Mutations in a minibinder against TBC1D23

The binder covers a surface of TBC1D23 from Flustrina made up of an exposed strand edge, neighboring loops and parts of the flanking helices, all rich in lysine and arginine. The structures and outcomes described here are computed predictions, not measurements.

The target sequence, which may be one domain of the protein: MDKSKRRQLYTRDSTAQLMALGSSGMTDERSEIGTVMLLKDISESKSTRFHCDCEHVKDSEQLIPSYLVVTDKYLYVLRMTEQENRYIVKLRRQISTIMKITKKARAPDVIKIEYGSRDQTDTHITDTDKFRIPKKADTFIHVLKSIRSSPSPPRSST

The starting binder, 87 residues long: MKLRDDETYTMSLLAIKIKDDLYDVEIELVNDNGDKYVLDADIPAKDFSLSEFNLDEGDTVQYFGSEDEDVLKVADKIIDEYEKKLQ

The predicted pose of the binder on its target:
Amino acid sequence: MDKSKRRQLYTRDSTAQLMALGSSGMTDERSEIGTVMLLKDISESKSTRFHCDCEHVKDSEQLIPSYLVVTDKYLYVLRMTEQENRYIVKLRRQISTIMKITKKARAPDVIKIEYGSRDQTDTHITDTDKFRIPKKADTFIHVLKSIRSSPSPPRSST
Amino acid sequence: MKLRDDETYTMSLLAIKIKDDLYDVEIELVNDNGDKYVLDADIPAKDFSLSEFNLDEGDTVQYFGSEDEDVLKVADKIIDEYEKKLQ
């Protein structure tokens, strides 16, 4: 197989999807920040693919108790409130912008995620998150990989 | 051979640092129908030009997409070796 043709074979569809989603993803994050999510609603939603307790690791290495929710399109980082099972949205990331996920062998519960923006010619890392996810880090990565790698996820049920 | 000239694929790459001079690399290719093809190889560090300077033995990095030239170079090497074995 001609190497130049091969490169077209596996750069084309992923590139087009990422560019379209990256542009639109810049417009909507603020509309959900600060809103309330209830655990019951998270658990019962058809769009929820994964959720768990975690610690959000700040640049200072401070660990902030948090809650992760993965949907078909978004990764949410939620903060605890005084009421059990009631959370406030701190961050929303588009899963389609995830460029790479790193796990260190010496800290297998800790996951670093780097997000990118693509503008036709270049990919730029725009954000980085680090989470500590006891016991479920591998499951979390597998779920993100499944969503991120799917070119057009089918409807889950009728 | 499962790779076809008339199909397009979404590619992802998983790298595990085995030791300072060696990576275990797996690529996954997904076509428009969702069919998955997985290829593996051990890749010497001199041929693994991805810029991950802080990796230790056992560390893993999952890359997505085909826009990174260094990721493409590694994937090309794996596919080339696979195609040689089929001849």
């Amino acid at each position: 197989m001609d190497k130049s043709k091969r490169r077209q074979l596996y750069t084309r569809d992923s590139t087009a999807q990422l560019m379209a989603l990256g542009s639109s993803g810049m417009t909507d994050e603020r509309s959900e920040i600060g809103t309330v999510m209830l655990l019951k609603d998270i658990s019962e939603s058809k769009s929820t693919r994964f959720h768990c307790d975690c610690e959000h690791v700040k640049d200072s290495e401070q660990l902030i108790p948090s809650y992760l929710v993965v949907t078909d399109k978004y990764l949410y980082v939620l903060r605890m409130t005084e009421q059990e099972n009631r959370y406030i949205v701190k961050l929303r990331r588009q899963i389609s912008t995830i460029m790479k996920i790193t796990k260190k062998a010496r800290a297998p519960d800790v996951i670093k995620i780097e997000y990118g923006s693509r503008d036709q010619t270049d990919t730029h890392i725009t954000d980085t998150d680090k989470f500590r996810i006891p016991k479920k880090a591998d499951t979390f990565i597998h779920v993100l990989k499944s969503i991120r790698s799917s070119p057009s996820p089918p409807r889950s049920s009728t | 051979m499962k790779l076809r000239d008339d199909e397009t694929y979404t590619m992802s790459l998983l790298a595990i640092k085995i030791k300072d001079d060696l990576y275990d690399v797996e690529i996954e290719l997904v076509n428009d129908n969702g069919d998955k093809y997985v290829l593996d190889a051990d890749i010497p560090a001199k041929d693994f030009s991805l810029s991950e300077f802080n990796l230790d033995e056992g560390d893993t990095v999952q890359y997505f997409g085909s826009e990174d030239e260094d990721v493409l170079k590694v994937a090309d090497k794996i596919i080339d070796e696979y195609e040689k074995k089929l001849q």

In the starting model, binder residues T60 to F64 pair backbone to backbone with target residues M99 to K103. The binder's helix lies against target K3, R6, R7 and Y10. This binder is the initial working design, and each mutant is made from, and compared with, the working design of the moment. Mutated positions always belong to the binder.

The first mutant is L55->Y/V61->I/Y63->L. Loop residue L55 grazes target T102 and K104, while V61 and Y63, on the pairing strand, rest against target K100. The predicted outcome for engagement of the target is a large loss. No reliable pose emerges, so the contacts cannot say which mutation is responsible, and the starting binder stays.

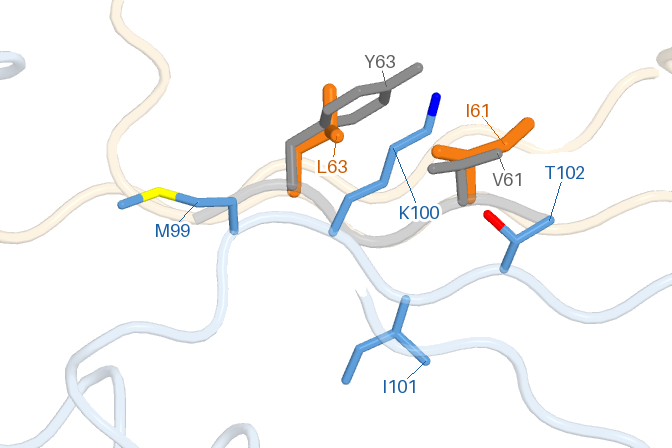
V61->I/Y63->L beside target M99, K100, I101 and T102, with old side chains in gray, new ones in orange and target residues in blue. Each close-up shows one of several predicted models, with close polar atoms joined by dashes; the text counts only contacts that most of the models share.

In D56->E/Q62->I/E83->L, the old D56 forms a salt bridge with target K104, and E83 forms one from the helix to target R6. Q62 pairs with the backbone of target I101 and leans on target K145. Taken together, these mutations appear to favor binding in the model, and the mutant becomes the working design. I62 keeps the backbone pairing, E56 brushes target R106, and L83 has no stable contact. Binder E26 gains a salt bridge to target K145, and binder E28 a hydrogen bond to target S149. Isoleucine suits a strand and may steady the pairing, though its contribution is not isolated.

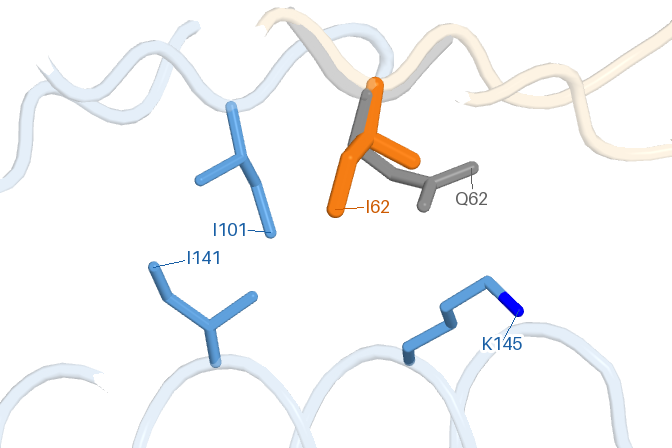
Q62->I near target I101, I141 and K145.

F53->D changes a loop residue that has no lasting contact with the target. According to the prediction, this mutant binds better than the working design, and it is carried forward. D53 makes no lasting contact either, and the hydrogen bond from binder E28 to target S149 disappears, so contacts do not explain the gain. Added negative charge may suit the basic surface, or the loop may prefer a polar residue.

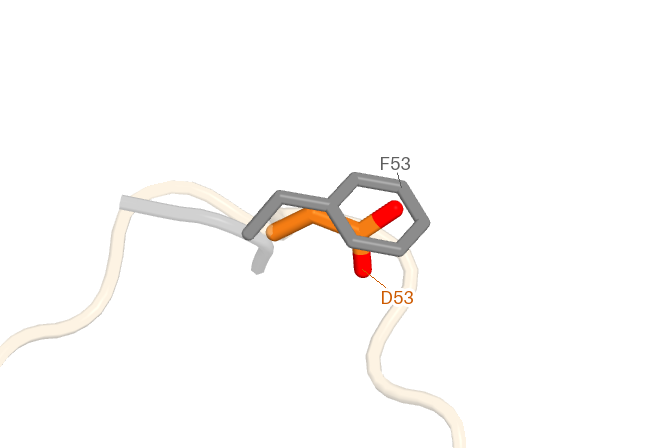
F53->D, with no target residue near enough to be drawn.

Next comes V30->N/T60->Q/V61->Y. V30 lightly touches target S149 and P151, T60 pairs with the backbone of target K103, and V61 lies against target K100. With these mutations the modelled interaction is undermined, and they are dropped. N30 still grazes target S149, and Q60 keeps its pairing and adds side-chain contact with target K103. Y61 leaves target K100 for T102 and a hydrogen bond to K104, while binder Y9 loses its backbone bond to target L9. The new contacts may not make up for removing β-branched residues, which favor strands.

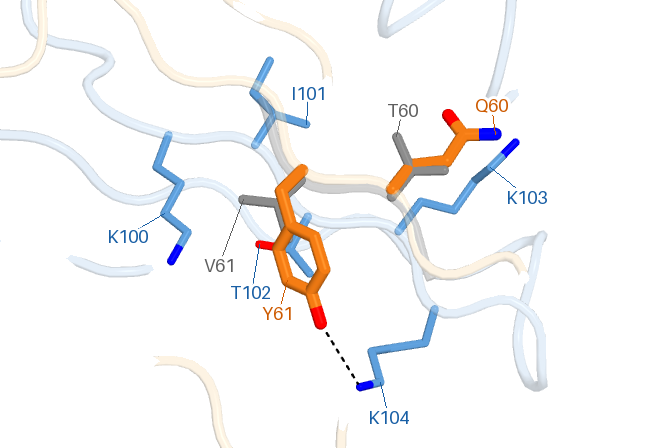
T60->Q/V61->Y along target K100, I101, T102, K103 and K104.

G65->N adds a side chain just past the pairing strand, where glycine has no steady target contact. The computed outcome for engagement is essentially no change, and G65 is retained. N65 skims target T11 to S14, M99 and R148, and binder E28 picks up bonds to target K145 and S149. There seems to be room here for a small polar group, but little to gain from it.

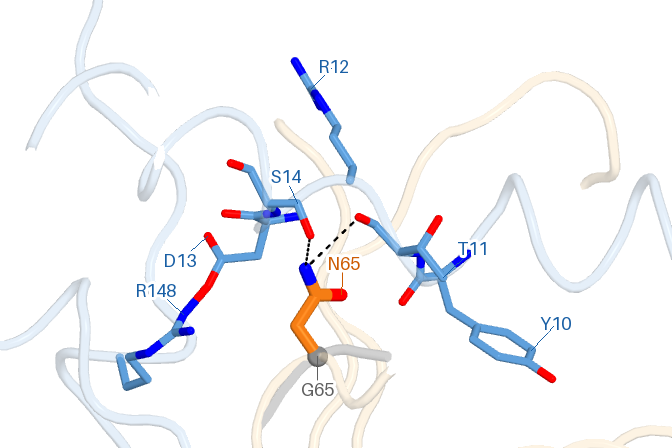
G65->N near target Y10, T11, R12, D13, S14 and R148.

In Y9->H/E26->D/F64->Q, the old Y9 makes backbone hydrogen bonds with target L9 and T11, and E26 forms a salt bridge with target K145. F64 pairs with the backbone of target M99 and nestles among target I98, M99, I101, K145 and R148. As a set, the mutations appear to strongly disfavor predicted binding, and none is kept. H9 preserves the backbone bonds and adds contact with target L9, but the shorter D26 loses its salt bridge. Q64 stays paired yet packs only against target R148. Losing the ring from this greasy patch is a likely cost, possibly compounded by the missing salt bridge.

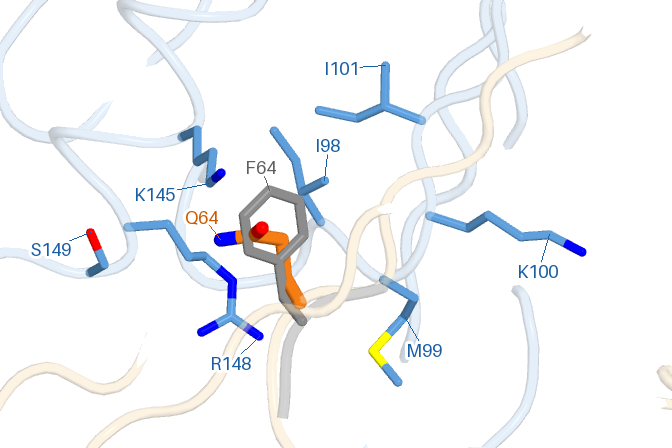
F64->Q among target I98, M99, K100, I101, K145, R148 and S149.

The mutant N54->K/E56->D/T60->E alters a residue with a backbone hydrogen bond to target K104 (N54), one now salt-bridged to target R106 (E56), and one paired with target K103 (T60). It is predicted to bind about as well as the working design, which stays in place. Both backbone interactions survive, D56 only grazes target K104, and E60 sits near the like charge of target D138. The pose shifts: binder L13 reaches target K145 and binder E28 reaches target S149, while binder E69 loses target R7. These gains and losses may cancel.

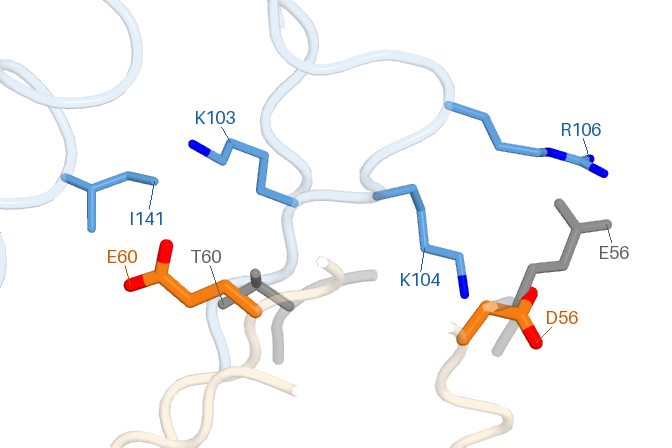
E56->D/T60->E near target K103, K104, R106 and I141.

S12->Q/L29->F/E57->Y enlarges residues that touch the target only lightly: S12 at target K145 and S149, L29 at target Y10, and E57 at target A105. The predicted interaction is severely undermined, and the mutant is set aside. The model finds no dependable pose. Crowding of the interface or of the binder's own fold is possible, but no contacts are available to confirm it.

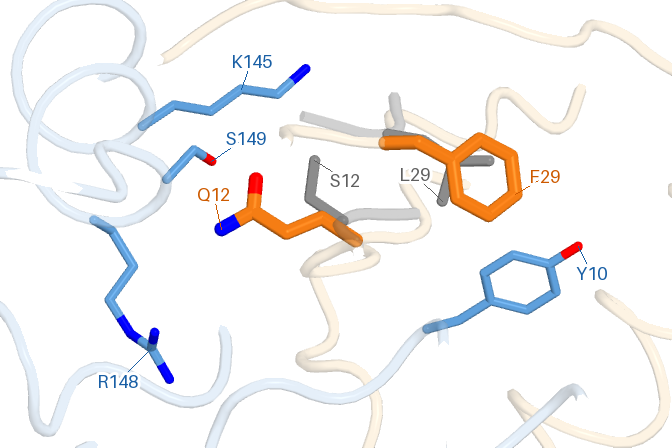
S12->Q/L29->F overlaid on the working design's pose, near target Y10, K145, R148 and S149.

D59->Q changes the start of the pairing strand, where aspartate lies against target K104, forms a salt bridge with it and hydrogen bonds to the backbone of target A105. The modelled outcome for engagement is a large loss, so D59 stays. The complex can no longer be placed with confidence. Glutamine is both neutral and longer, and either difference could upset this arrangement.

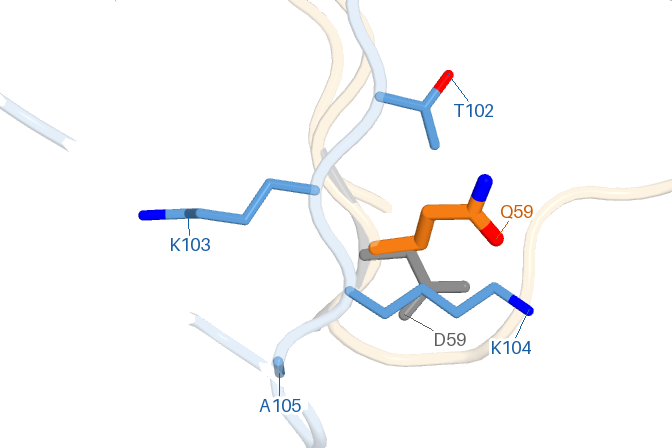
D59->Q beside target T102, K103, K104 and A105.

Y9->L/E52->A/D59->Y replaces the same aspartate, along with Y9, which bonds to the backbone of target L9 and T11, and E52, which forms a salt bridge with target K100. Together these appear to weigh heavily against binding in the prediction, and they are discarded. No trustworthy pose results. Since mutating D59 alone can do this much, it may be the cause here, and the effects of the other two remain unknown.

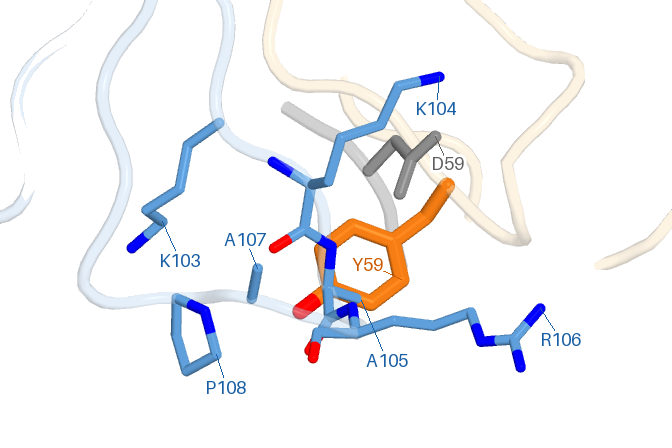
D59->Y overlaid on the working design's pose, near target K103, K104, A105, R106 and P108.

E28->K reverses the charge of a strand residue that rests against target K145. According to the prediction, this mutant binds worse than the working design, and E28 is kept. K28 loses that contact and only brushes target S149, probably because the two lysines repel each other.

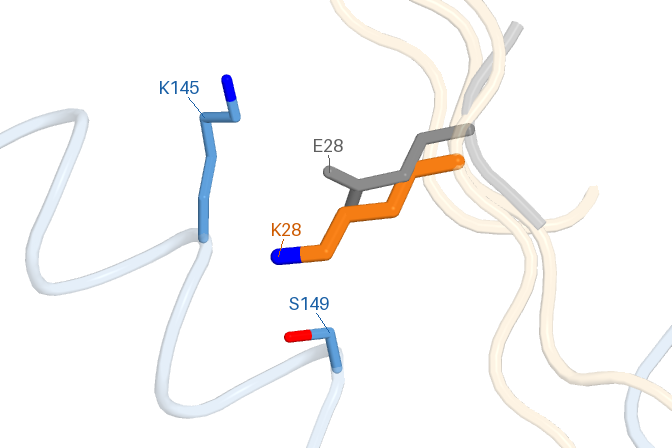
E28->K near target K145 and S149.

D59->E keeps the charge of the residue holding target K104 and A105 but lengthens it by a methylene. The computed interaction is badly undermined, and aspartate remains. Again there is no credible pose. Charge alone is evidently not enough: the short reach of aspartate probably lets it meet the lysine and the backbone at once, which would fit the glutamine and tyrosine results too.

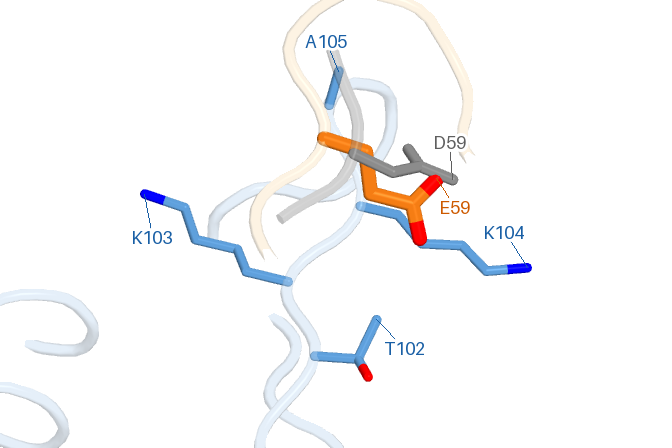
D59->E beside target T102, K103, K104 and A105.

In Y63->L/K77->R/E81->A, the old Y63 lies against target K100, while helix residues K77 and E81 have no regular target contact. The predicted outcome for engagement is an improvement, and this becomes the working design. L63 still rests on target K100, and R77 and A81 stay off the interface. Binder E28 bonds to target K145 and S149, and the backbone of binder F64 to target R118, although binder Y9 loses its bond to target L9. Leucine may seat the strand better, or the helix mutations may help indirectly. Its presence here suggests that the first mutant's loss involved L55->Y or V61->I.

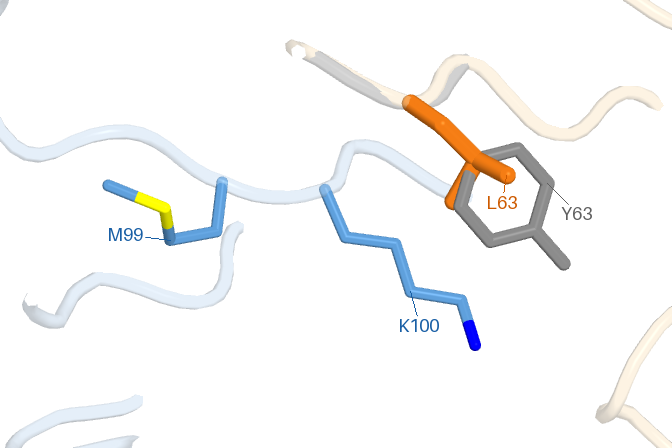
Y63->L beside target M99 and K100.

L55->Y/G65->L/V74->E changes L55, which grazes target K104, G65, whose backbone now bonds to target R118, and V74, a helix residue without steady target contact. Taken together, the mutations appear to strongly disfavor modelled binding, and they are dropped. Y55 hydrogen bonds to target K100, L65 presses against target S14, L18, M99 and R148, and E74 stays clear. Neither binder position 64 nor 65 retains its bond to target R118. Leucine may distort a turn that earlier accepted asparagine, but Y55 was also in the first mutant, and E74 could disturb the fold.

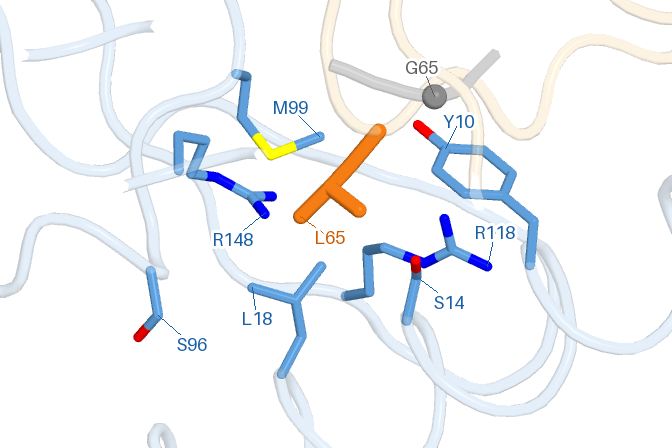
G65->L among target Y10, S14, L18, M99, R118 and R148.

E56->W/F64->D/E67->N removes the acid paired with target R106 (E56) and the ring in the patch around target I98, M99 and I101 (F64). It also replaces E67, which forms a salt bridge with target R118, touches target T121 and D122, and hydrogen bonds to target T123. The mutant is predicted to bind far worse than the working design and is not kept. It yields no reliable pose. A charge in the greasy patch is a plausible cause, in line with the F64->Q mutant, but the loss of the two glutamates could matter as well.

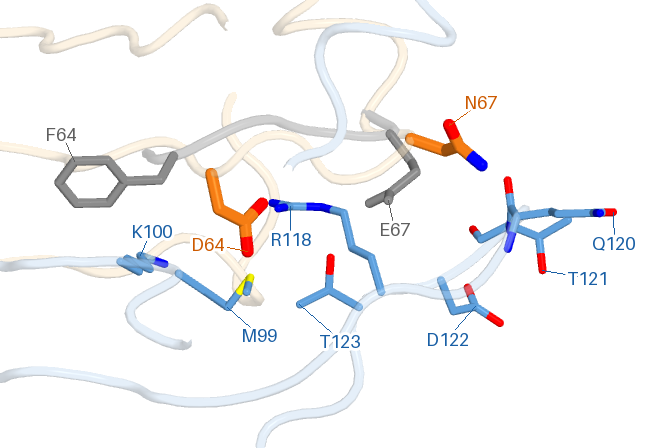
F64->D/E67->N overlaid on the working design's pose, near target M99, K100, R118, T121, D122 and T123.

The best design overall carries F53->D/D56->E/Q62->I/Y63->L/K77->R/E81->A/E83->L. Its modelled interface is confident, and it is predicted to bind far better than the starting binder.

Its sequence: MKLRDDETYTMSLLAIKIKDDLYDVEIELVNDNGDKYVLDADIPAKDFSLSEDNLEEGDTVILFGSEDEDVLKVADRIIDAYLKKLQ

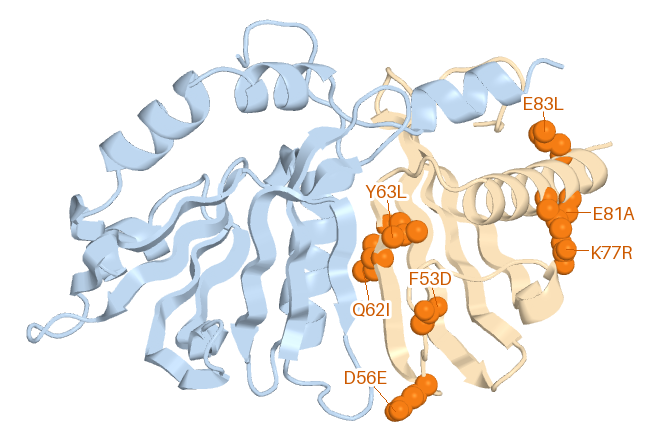
The whole final complex, with the target in pale blue, the binder in pale orange and side chains that differ from the start as orange spheres.

The predictions favor a binder strand that pairs with target M99 to K103 and is anchored at both ends. At binder position 59, aspartate holds target K104 and A105, and even glutamate is a poor substitute. At position 64, phenylalanine covers target I98, M99 and I101, though its replacements were never tested alone. Between them, the best design uses V61, I62 and L63 against the aliphatic parts of target K100 and K145.

Around that strand, the predictions favor acids facing the target's basic residues: binder E26 and E28 at target K145, E52 at K100, E56 at R106, E67 at R118, and E69, D76 and D80 at the helix bearing K3, R6 and R7. Binder M11 and L72 supply nonpolar cover for target Y10. Not every salt bridge is needed, since the one from binder E83 was lost in an improved mutant. The models argue against replacing D59 or putting lysine at binder position 28 and, less certainly, against polar residues at 64 and bulky ones at 55, 61 or 65.